# Side-chain substitutions in a minibinder for a GatB/YqeY protein

The target was a GatB/YqeY domain-containing protein from a Paceibacterota bacterium.

Target sequence: MSLQEQLMDEMKTAMKAKDLVRLNIIRLIRSEVKNFEIDHGLADDPTVEKLIKKMLNQQLDALEDFKKAGREDLINEAEAEIKVLKSYLPEQVSDQELEKFIQEFVNKSDLKDFGPLMGKITKELAAKADGSRVATMLKKVLAN

Starting minibinder sequence: MSLEEEIFARGLKFLESYPGITDRGAEEFVRRFIRKYEDESGFSIPAWMVAFRREFFRFLDERE

Predicted structure:
Amino acid sequence: MSLQEQLMDEMKTAMKAKDLVRLNIIRLIRSEVKNFEIDHGLADDPTVEKLIKKMLNQQLDALEDFKKAGREDLINEAEAEIKVLKSYLPEQVSDQELEKFIQEFVNKSDLKDFGPLMGKITKELAAKADGSRVATMLKKVLAN
Amino acid sequence: MSLEEEIFARGLKFLESYPGITDRGAEEFVRRFIRKYEDESGFSIPAWMVAFRREFFRFLDERE
């Protein structure tokens, strides 16, 4: 079952259950996929995952603005939406696994600079770890 | 371009990607949204678009 098929099935389930948060997030995902497909043809599962990650980052940025404004209603809604978006992404690497991977990568690499290392490590991890988590952990490893 | 003008343009662009809404309906919805939130300053463009999309989906749910 493709991710688009899963999203369609879950949209129907959310409609019947009146789960408006999930329904609205799925609507948003499908809109972003349709936008992509206009210009690029059918979106495969990795592409849909990339679109979901982009949406997650936008929601995280919005959440920070809502927190600064003290809008509890917008904060609560954004947090619920973020949870749903994360549920469609691949299982994330734990902090312990991430630190171990980065430590081993740095130990095996001739590269010593943050920028080149960051680029290669992010490529290896793909969607399994957020770039901010990778950057934080890499800085920690390089300081030691 | 003013913040209001930028929200208007981005709102219309989002609605172009959503099937089943006319150009007039899209324009009317965006103007209503801007009027509802006109006292909210300090949101970034991404935050405005999150609020916009949420209001639009709420509107669709009420239409059903």
């Amino acid at each position: 079952m493709s991710l688009q098929e899963q999203l369609m099935d879950e949209m129907k389930t959310a409609m019947k259950a009146k789960d408006l948060v999930r329904l609205n997030i799925i609507r948003l995902i499908r809109s972003e996929v349709k936008n992509f497909e206009i210009d690029h043809g059918l979106a495969d599962d990795p592409t849909v995952e990339k679109l979901i990650k982009k949406m997650l980052n936008q929601q995280l940025d919005a959440l920070e603005d809502f927190k600064k404004a003290g809008r509890e209603d917008l904060i609560n809604e954004a947090e619920a939406e973020i949870k749903v978006l994360k549920s469609y992404l691949p299982e994330q690497v734990s902090d312990q696994e991430l630190e171990k991977f980065i430590q081993e990568f740095v130990n095996k690499s001739d590269l010593k600079d943050f920028g080149p290392l960051m680029g290669k490590i992010t490529k290896e991890l793909a969607a399994k770890a957020d770039g901010s988590r990778v950057a934080t952990m890499l800085k920690k490893v390089l300081a030691n | 371009m003013s913040l209001e003008e930028e929200i208007f343009a981005r709102g219309l662009k989002f609605l172009e990607s959503y099937p089943g809404i006319t150009d007039r309906g899209a324009e009317e919805f965006v103007r209503r949204f801007i009027r509802k939130y006109e006292d909210e300053s300090g949101f970034s463009i991404p935050a405005w678009m999150v609020a916009f999309r949420r209001e639009f989906f709420r509107f669709l749910d009420e239409r059903e």

Every structure and binding outcome described here was computed, not measured in an experiment.

## Candidate 1: Y18R/S44G/V50P

In the starting binder, Tyr18 grazed target Arg27, Ser44 hydrogen-bonded to target Asp65, and Val50 in helix 3 rested against target Gln59, Ala62 and Phe66. Predicted binding was weaker with these substitutions, so the starting design remained the baseline. The candidate had no reliably modelled position on the target. Proline was a plausible culprit, since it lacks the backbone NH that sustains a helix.

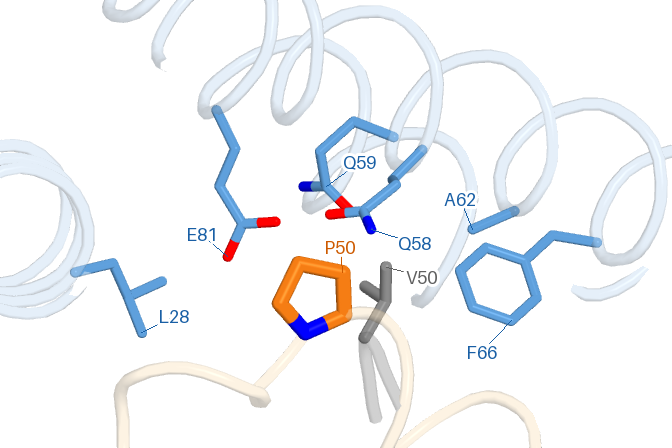
V50P near target Gln59, Ala62 and Phe66, with the old side chain in gray, the new one in orange and target residues in blue. These views use one predicted model apiece and draw its polar contacts as dashes; the description keeps to bonds found in a majority of the models.

## Candidate 2: F43M

The binder's loop residue Phe43 lay against a hydrophobic patch formed by target Phe66, Ala69 and Leu74. The methionine version was expected to be a weaker binder and was dropped. Its placement was uncertain, but the result suggested that hydrophobicity alone was insufficient: a flexible chain may replace a broad, rigid ring poorly.

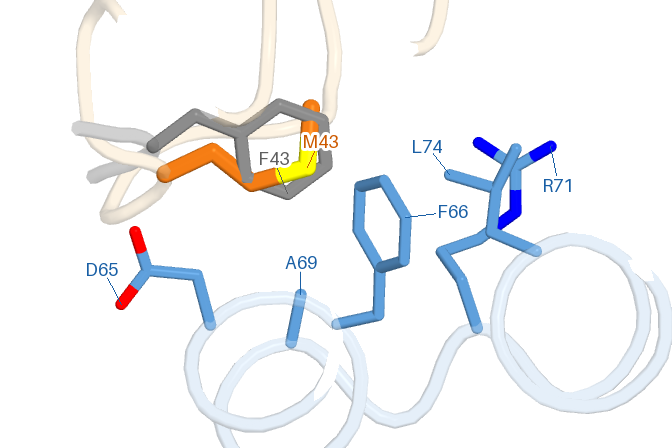
F43M beside target Phe66, Ala69 and Leu74.

## Candidate 3: R53K

Arg53, in binder helix 3, leaned on target Leu28. Lysine gave stronger predicted binding, and R53K entered the baseline. Lys53 kept that contact and added a salt bridge to target Glu32. The shorter side chain may have positioned its positive charge better, although the bridge came and went in later models.

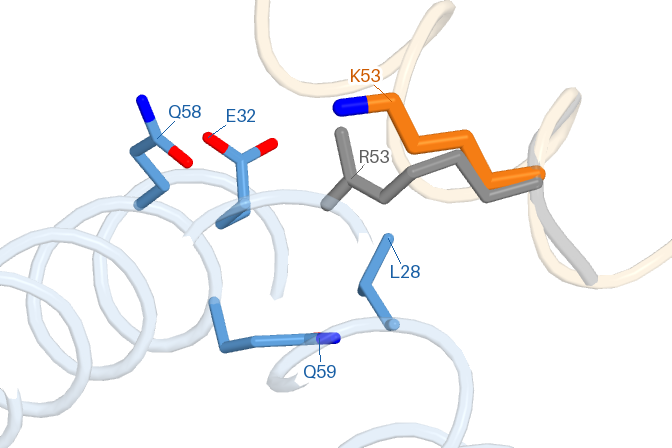
R53K with target Leu28 and Glu32.

## Candidate 4: S44G/P46T

Binder Ser44 held target Asp65 through backbone and side-chain hydrogen bonds, while Pro46, early in helix 3, had no consistent partner. Predicted binding strengthened, and both substitutions were carried forward.

Gly44 preserved the backbone bond, and Thr46 reached target Gln58 and Asp61. The serine hydroxyl thus seemed dispensable. The gain could have come from the new packing, from glycine's freedom to adopt unusual loop angles, or from both.

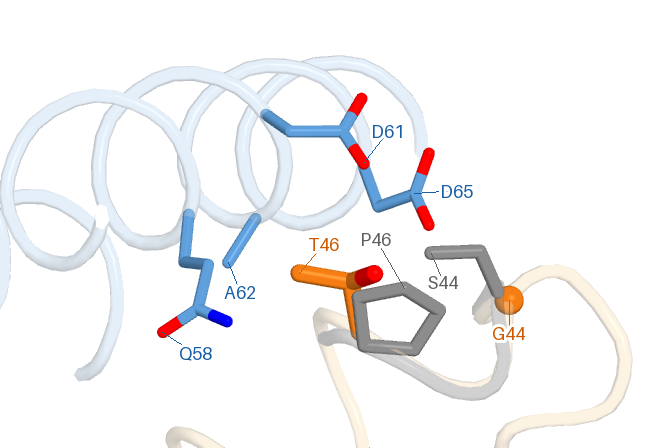
S44G/P46T alongside target Gln58, Asp61 and Asp65.

## Candidate 5: Y18F/F43Y/K53E/R58W

In the baseline binder, Tyr18 brushed target Arg27 and Ser31, and Phe43 covered target Asp65, Phe66, Ala69 and Leu74. Lys53 touched target Leu28, and Arg58 formed a salt bridge with target Glu77. This combination was expected to bind more weakly and was set aside.

Phe18 only skimmed Ser31, Tyr43 lost Leu74, Glu53 stayed on Leu28, and Trp58 met Glu77 without a charge pair. A hydroxyl at the hydrophobic patch and the loss of positive charge near acidic target residues were both plausible costs.

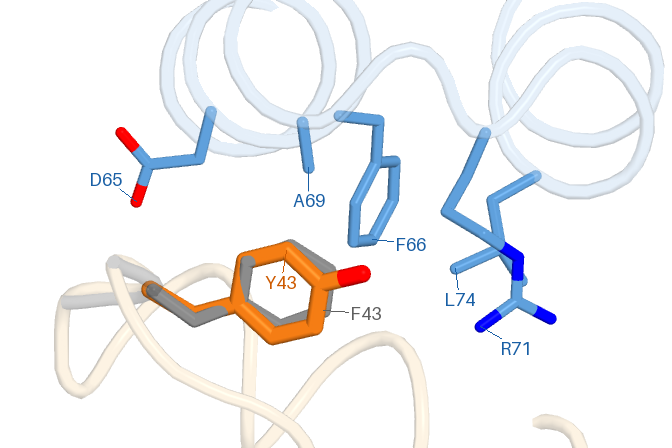
F43Y among target Asp65, Phe66, Ala69 and Leu74.

## Candidate 6: G42L

Gly42, in the binder loop, made only glancing contact with target Asp65. With leucine there, predicted binding was stronger, and this became the baseline. Leu42 settled against target Lys68 and Ala69, probably extending the nonpolar contact beside binder Phe43. Although lysine is charged at its tip, its hydrocarbon stem can support such packing.

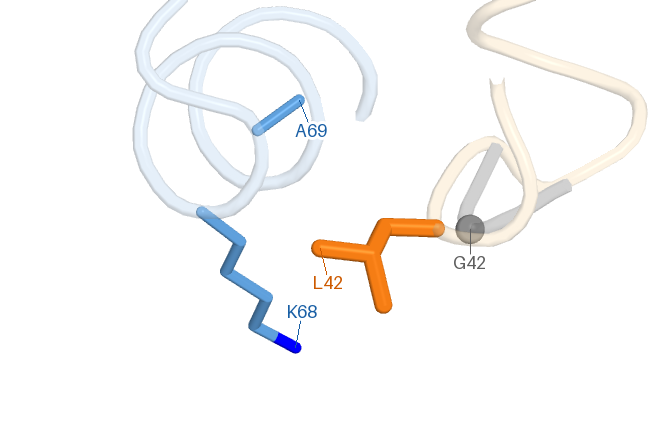
G42L next to target Lys68 and Ala69.

## Candidate 7: F14Y/Y37L/F43L/R58Y

Binder Phe14 in helix 1 rested on target Leu28, and Tyr37 in helix 2 grazed target Arg71 and Leu74. Binder Phe43 occupied its hydrophobic patch, while Arg58 paired with target Glu77. Predicted binding was far weaker, leaving the baseline unchanged.

Tyr14 and Leu37 made only faint contacts, and Leu43 no longer reached target Ala69 or Leu74. Tyr58 hydrogen-bonded to Glu77, which also lost its salt bridge with binder Arg54. Poorer patch coverage and lost charge pairs apparently outweighed a renewed bridge from binder Lys53 to target Glu32.

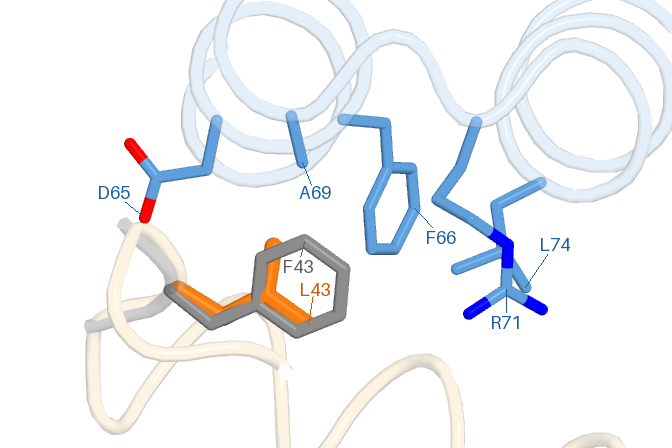
F43L with target Asp65, Phe66, Ala69 and Leu74.

## Candidate 8: F14R/E40Q/R54L/F57S

On the binder, Phe14 touched target Leu28, and Phe57 lay across target Asn24, Arg27 and Leu28. Salt bridges linked binder Glu40 to target Arg71 and binder Arg54 to target Glu77 and Glu81. The candidate was expected to be a much weaker binder and was discarded. No trustworthy arrangement of the complex emerged. Removing aromatic packing and complementary charges together probably cost too much, though no single substitution could be blamed.

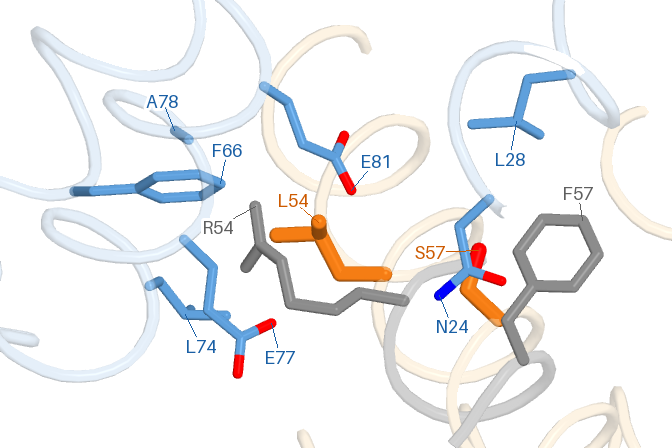
R54L/F57S near target Asn24, Leu28, Glu77 and Glu81.

## Candidate 9: E40D/G44D/R58K

Binder Glu40 and Arg58 paired with target Arg71 and Glu77, respectively, and the Gly44 backbone bonded to target Asp65. These substitutions weakened predicted binding sharply and were not kept.

The salt bridges and backbone bond survived, but Asp44 brought a negative charge close to Asp65, and binder Leu42 lost target Lys68. Repulsion between carboxylates was the likeliest explanation, since the other substitutions preserved both charge and partner.

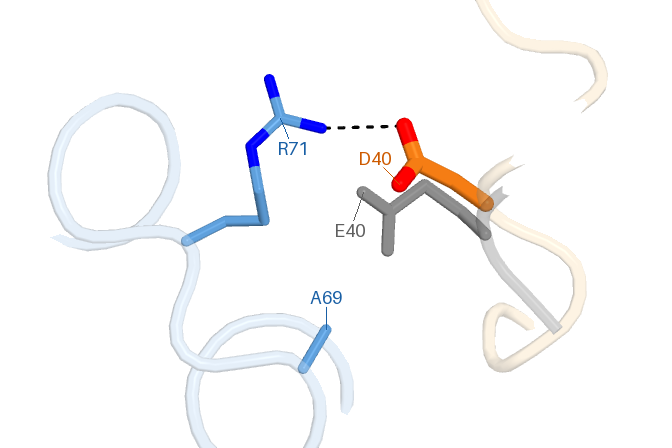
E40D beside target Ala69 and Arg71.

## Candidate 10: Y37V/L42T/A47V

Binder Tyr37 lightly touched target Arg71 and Leu74, Leu42 met target Lys68 and Ala69, and Ala47 in helix 3 nestled against target Ala62, Asp65 and Phe66. Far weaker predicted binding meant that the baseline stood. The candidate could not be placed with confidence. Branched valine may have crowded a space suited to alanine, while threonine offered less nonpolar surface than leucine.

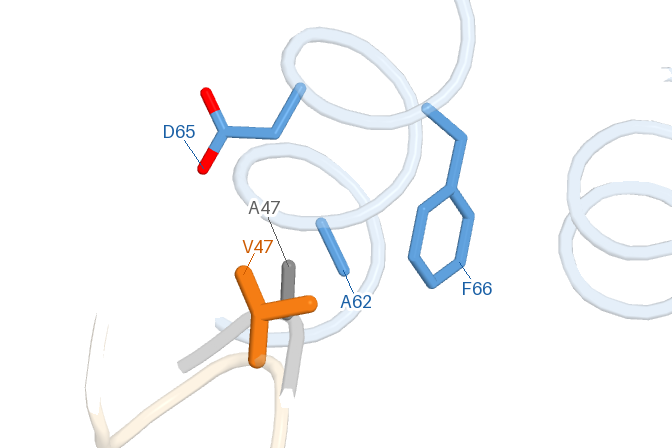
A47V facing target Ala62, Asp65 and Phe66.

## Candidate 11: E40D/T46I/V50S/D61W

In the binder, Glu40 paired with target Arg71, Thr46 touched target Gln58, and Val50 contacted target Gln59, Ala62 and Phe66. The binder's Asp61 lay against target Leu20, hydrogen-bonded to target Asn24 and bridged to target Arg27. The result was expected to be a weaker binder and was not adopted.

Asp40 and Ile46 kept their partners. Ser50 traded packing for a hydrogen bond to Gln59, while Trp61 traded polar bonds for contact with target Lys18 and Leu20. Either exchange could have explained the decline.

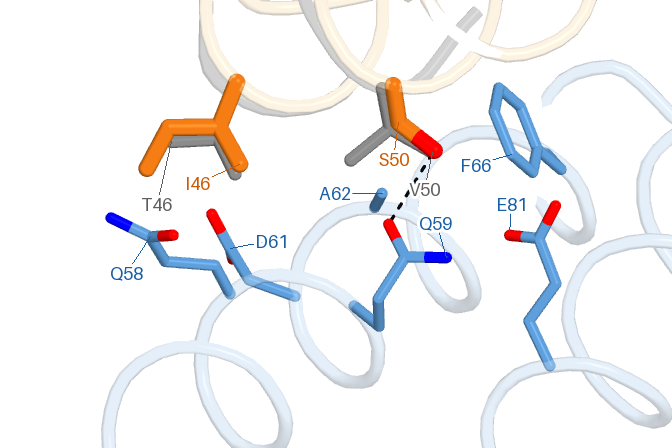
T46I/V50S with target Gln58, Gln59, Ala62 and Phe66.

## Candidate 12: A47N/R58E

Binder Ala47 sat close against target Ala62, Asp65 and Phe66, and Arg58 complemented target Glu77. Predicted binding became much weaker, and neither substitution was retained. Without a dependable model of the complex, the reasons remained conjectural: asparagine may have been too large and polar for the alanine site, and glutamate would tend to repel Glu77.

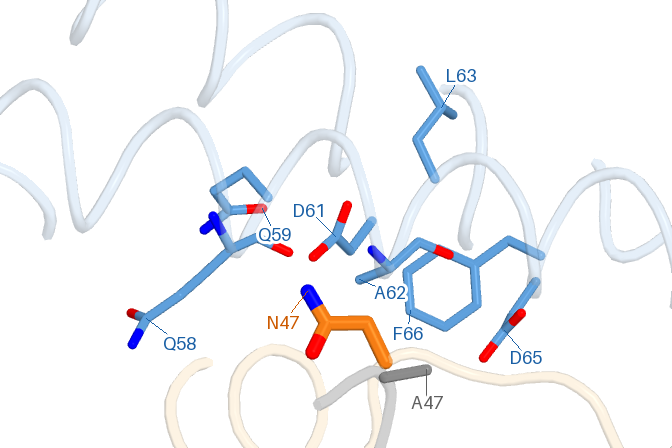
A47N, laid onto the earlier design's pose, near target Ala62, Asp65 and Phe66.

## Candidate 13: F43N

The ring of binder Phe43 spanned target Asp65, Phe66, Ala69 and Leu74. This substitution alone made predicted binding far weaker, so phenylalanine stayed.

Asn43 retained just a marginal contact with Asp65, and binder Leu42 shifted from target Lys68 to Phe66. A small polar amide presumably could not cover the hydrophobic patch, even with help from the neighbouring leucine. Together with F43M, this tied the interface directly to the side chain at position 43.

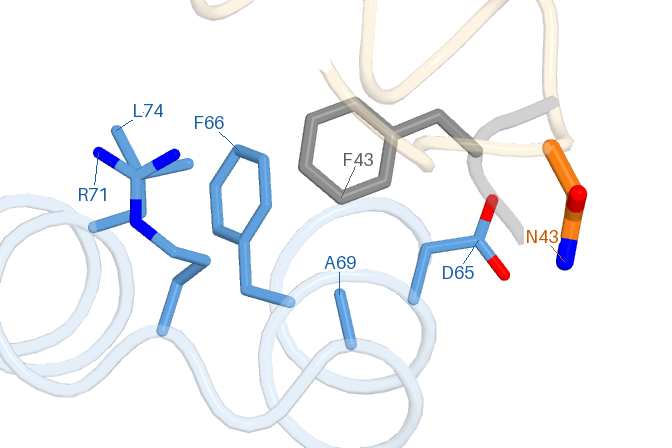
F43N shown with target Asp65, Phe66, Ala69 and Leu74.

## Candidate 14: E40K/T46S/R54W

Binder Glu40 formed a salt bridge with target Arg71, Thr46 rested on target Gln58, and Arg54 engaged target Glu77 and Glu81. Binding was predicted to be weaker, and the baseline held.

Lys40 had no stable partner, and Ser46 made only light contacts. Trp54 spread over target Phe66, Leu74, Glu77, Ala78 and Glu81, hydrogen-bonding to the last. Elsewhere, binder Leu42 lost target Lys68, and binder Asp61 lost its bond to target Asn24. Broad packing apparently failed to repay these losses and the missing salt bridges.

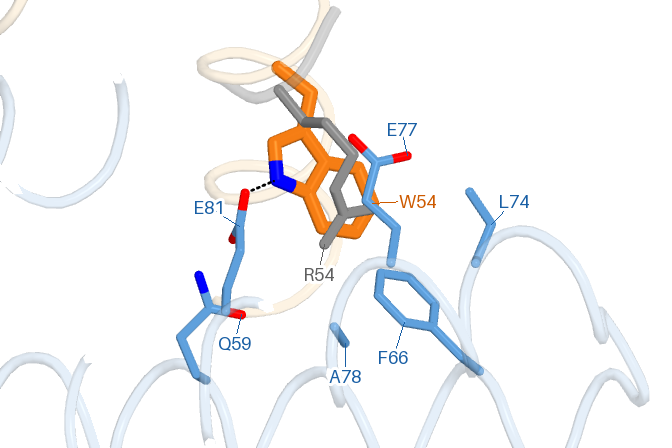
R54W among target Phe66, Leu74, Glu77, Ala78 and Glu81.

## Candidate 15: F14Y/L42I/A47G

On the binder, Phe14 contacted target Leu28, Leu42 met target Lys68 and Ala69, and Ala47 fitted against target Ala62, Asp65 and Phe66. The candidate was expected to be a far weaker binder and went no further.

Ile42 kept the leucine's partners, but Tyr14 and Gly47 scarcely reached theirs, and binder Asp61 lost its hydrogen bond to target Asn24. Removing alanine's methyl group may have left a gap and destabilized the helix, although the added hydroxyl at position 14 could also have contributed.

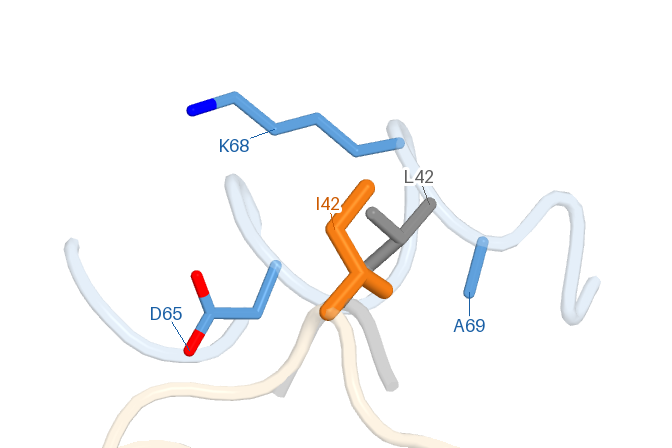
L42I beside target Lys68 and Ala69.

## Candidate 16: E40D/F57L/R58K

Binder Glu40 and Arg58 bridged to target Arg71 and Glu77, while Phe57 in helix 3 covered target Asn24, Arg27 and Leu28. Predicted binding was essentially unchanged, and the baseline was retained.

Asp40 and Lys58 preserved the salt bridges. Leu57 kept Asn24 and Leu28 but released Arg27, which paired with binder Glu64, and binder Tyr37 settled onto target Leu74. These positions seemed to tolerate smaller side chains of similar chemistry, adding to the suspicion that G44D had hurt candidate 9.

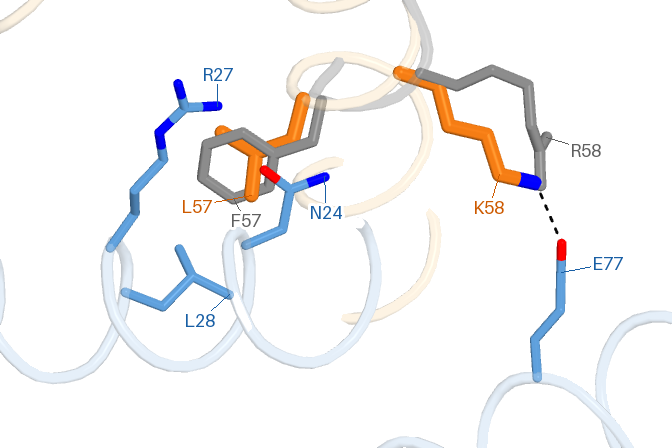
F57L/R58K with target Asn24, Arg27, Leu28 and Glu77.

## Candidate 17: R35K/F57L/D61N

Arg35 in binder helix 2 had no lasting target contact, and Phe57 lay on target Asn24, Arg27 and Leu28. Binder Asp61 touched target Leu20, hydrogen-bonded to Asn24 and formed a salt bridge with Arg27. Predicted binding was stronger, and all three substitutions joined the baseline.

Lys35 remained uninvolved, Leu57 contacted Asn24 and Leu28, and Asn61 hydrogen-bonded to Asn24 and Arg27. Binder Glu64 now supplied the salt bridge to Arg27. This rearranged polar network may have helped, but the Glu64 bridge had also appeared in candidate 16 without a net gain.

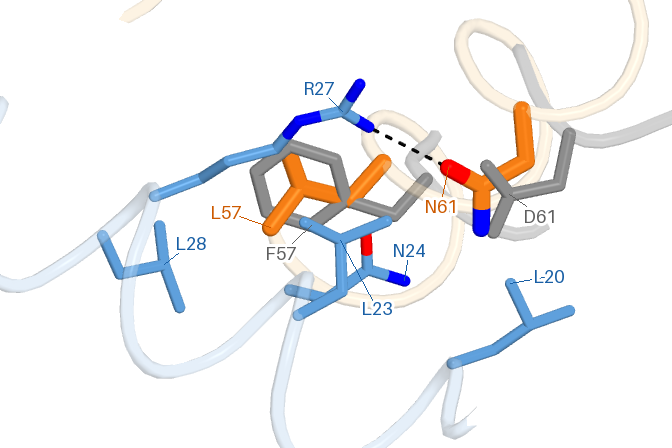
F57L/D61N near target Leu20, Asn24, Arg27 and Leu28.

## Candidate 18: L3I/E40D/L42G/W48L

Neither Leu3 nor Trp48 of the binder consistently touched the target. In its loop, Glu40 both lay against and charge-paired with target Arg71, and Leu42 contacted target Lys68. This candidate was expected to be a stronger binder and became the baseline.

Ile3 and Leu48 found no steady partners, Asp40 kept the salt bridge, Gly42 merely brushed target Asp65, and binder Val50 lost target Phe66. These contacts did not explain the gain. Leu42 had helped when introduced alone, yet was dispensable in this combination.

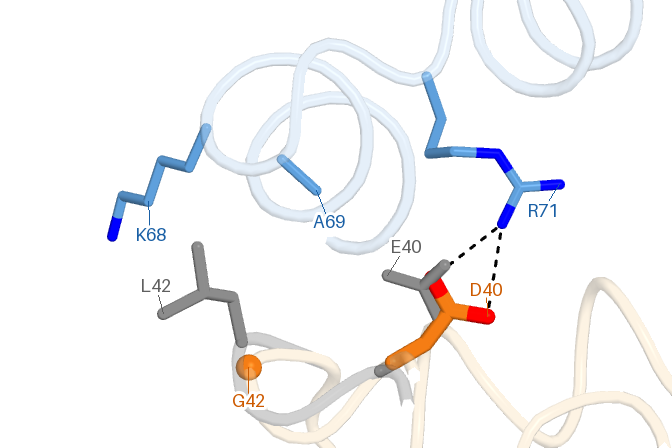
E40D/L42G alongside target Lys68, Ala69 and Arg71.

## Candidate 19: A47E/R54Q/L57F/R58S

Along binder helix 3, Ala47 met target Ala62, Asp65 and Phe66, and Leu57 touched target Asn24 and Leu28. Arg54 bridged to target Glu77 and Glu81, with Arg58 also pairing with Glu77. Predicted binding was much weaker, and the substitutions were rejected.

Glu47 lost Phe66 and placed its charge near Asp65, which lost its contacts with binder Phe43 and Gly44. Gln54 touched Glu77 and hydrogen-bonded to Glu81, while Ser58 had no regular partner. Binder Phe57, Val50 and Asn61 gained packing against target Arg27, Phe66 and Leu20, respectively, but repulsion and lost salt bridges probably dominated.

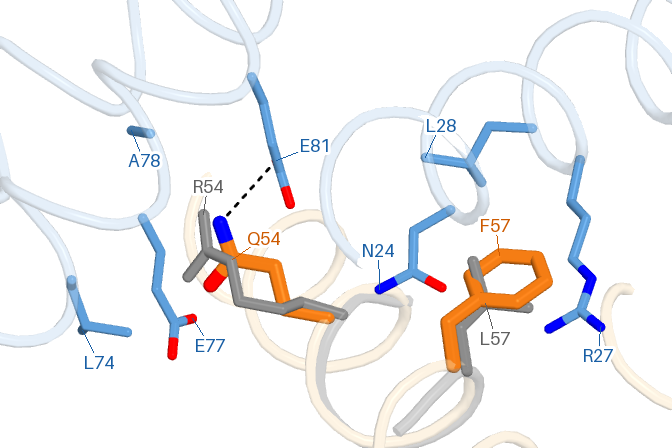
R54Q/L57F with target Asn24, Arg27, Leu28, Glu77 and Glu81.

## The resulting design: L3I/R35K/E40D/S44G/P46T/W48L/R53K/F57L/D61N

Candidate 18 was the best design overall. Its interface was modelled with confidence, and its predicted binding was far stronger than that of the starting design.

Final sequence: MSIEEEIFARGLKFLESYPGITDRGAEEFVRRFIKKYEDDSGFGITALMVAFKREFLRFLNERE

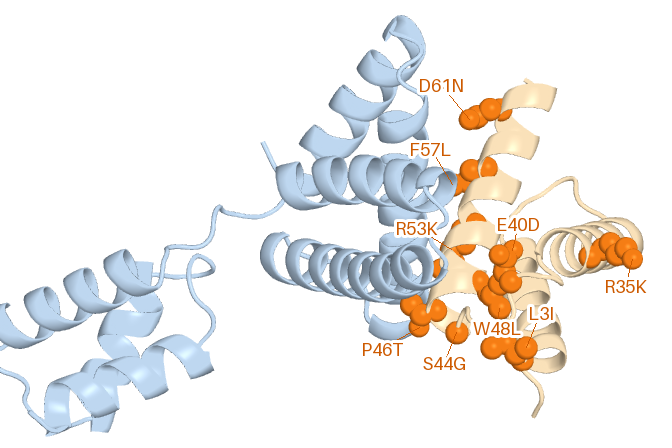
The whole final complex, with the target in pale blue, the binder in pale orange and side chains that differ from the start as orange spheres.

## What the predictions favored for this target

The predictions favored phenylalanine at binder position 43, covering target Phe66, Ala69 and Leu74. Methionine and asparagine each weakened predicted binding on their own, as did combinations containing tyrosine or leucine. Nearby, position 47 appeared to need alanine's small nonpolar side chain against target Ala62, Asp65 and Phe66, though it was never changed alone. Similarly indirect evidence supported keeping binder Val50 against target Gln59 and Ala62, and binder Phe14 against target Leu28.

Around this packing, the favored designs matched the target's charges. They placed an acidic residue at position 40 by target Arg71, lysine at 53 near target Leu28 and Glu32, arginine at 54 by target Glu77 and Glu81, and a positive residue at 58 by Glu77. The binder's Gly44 supplied a backbone bond to target Asp65, and its Thr46 touched target Gln58. Toward the binder's C-terminus, hydrophobic Leu57, polar Asn61 and acidic Glu64 together suited target Asn24, Arg27 and Leu28.

The predictions argued against acidic side chains at binder positions 44 or 47 beside target Asp65, against helix-disrupting residues at 47 or 50, and against giving up the salt bridges at 54 and 58 for aromatic bulk. These cautions were inferred from combined substitutions, so they were less certain than the case for keeping binder Phe43.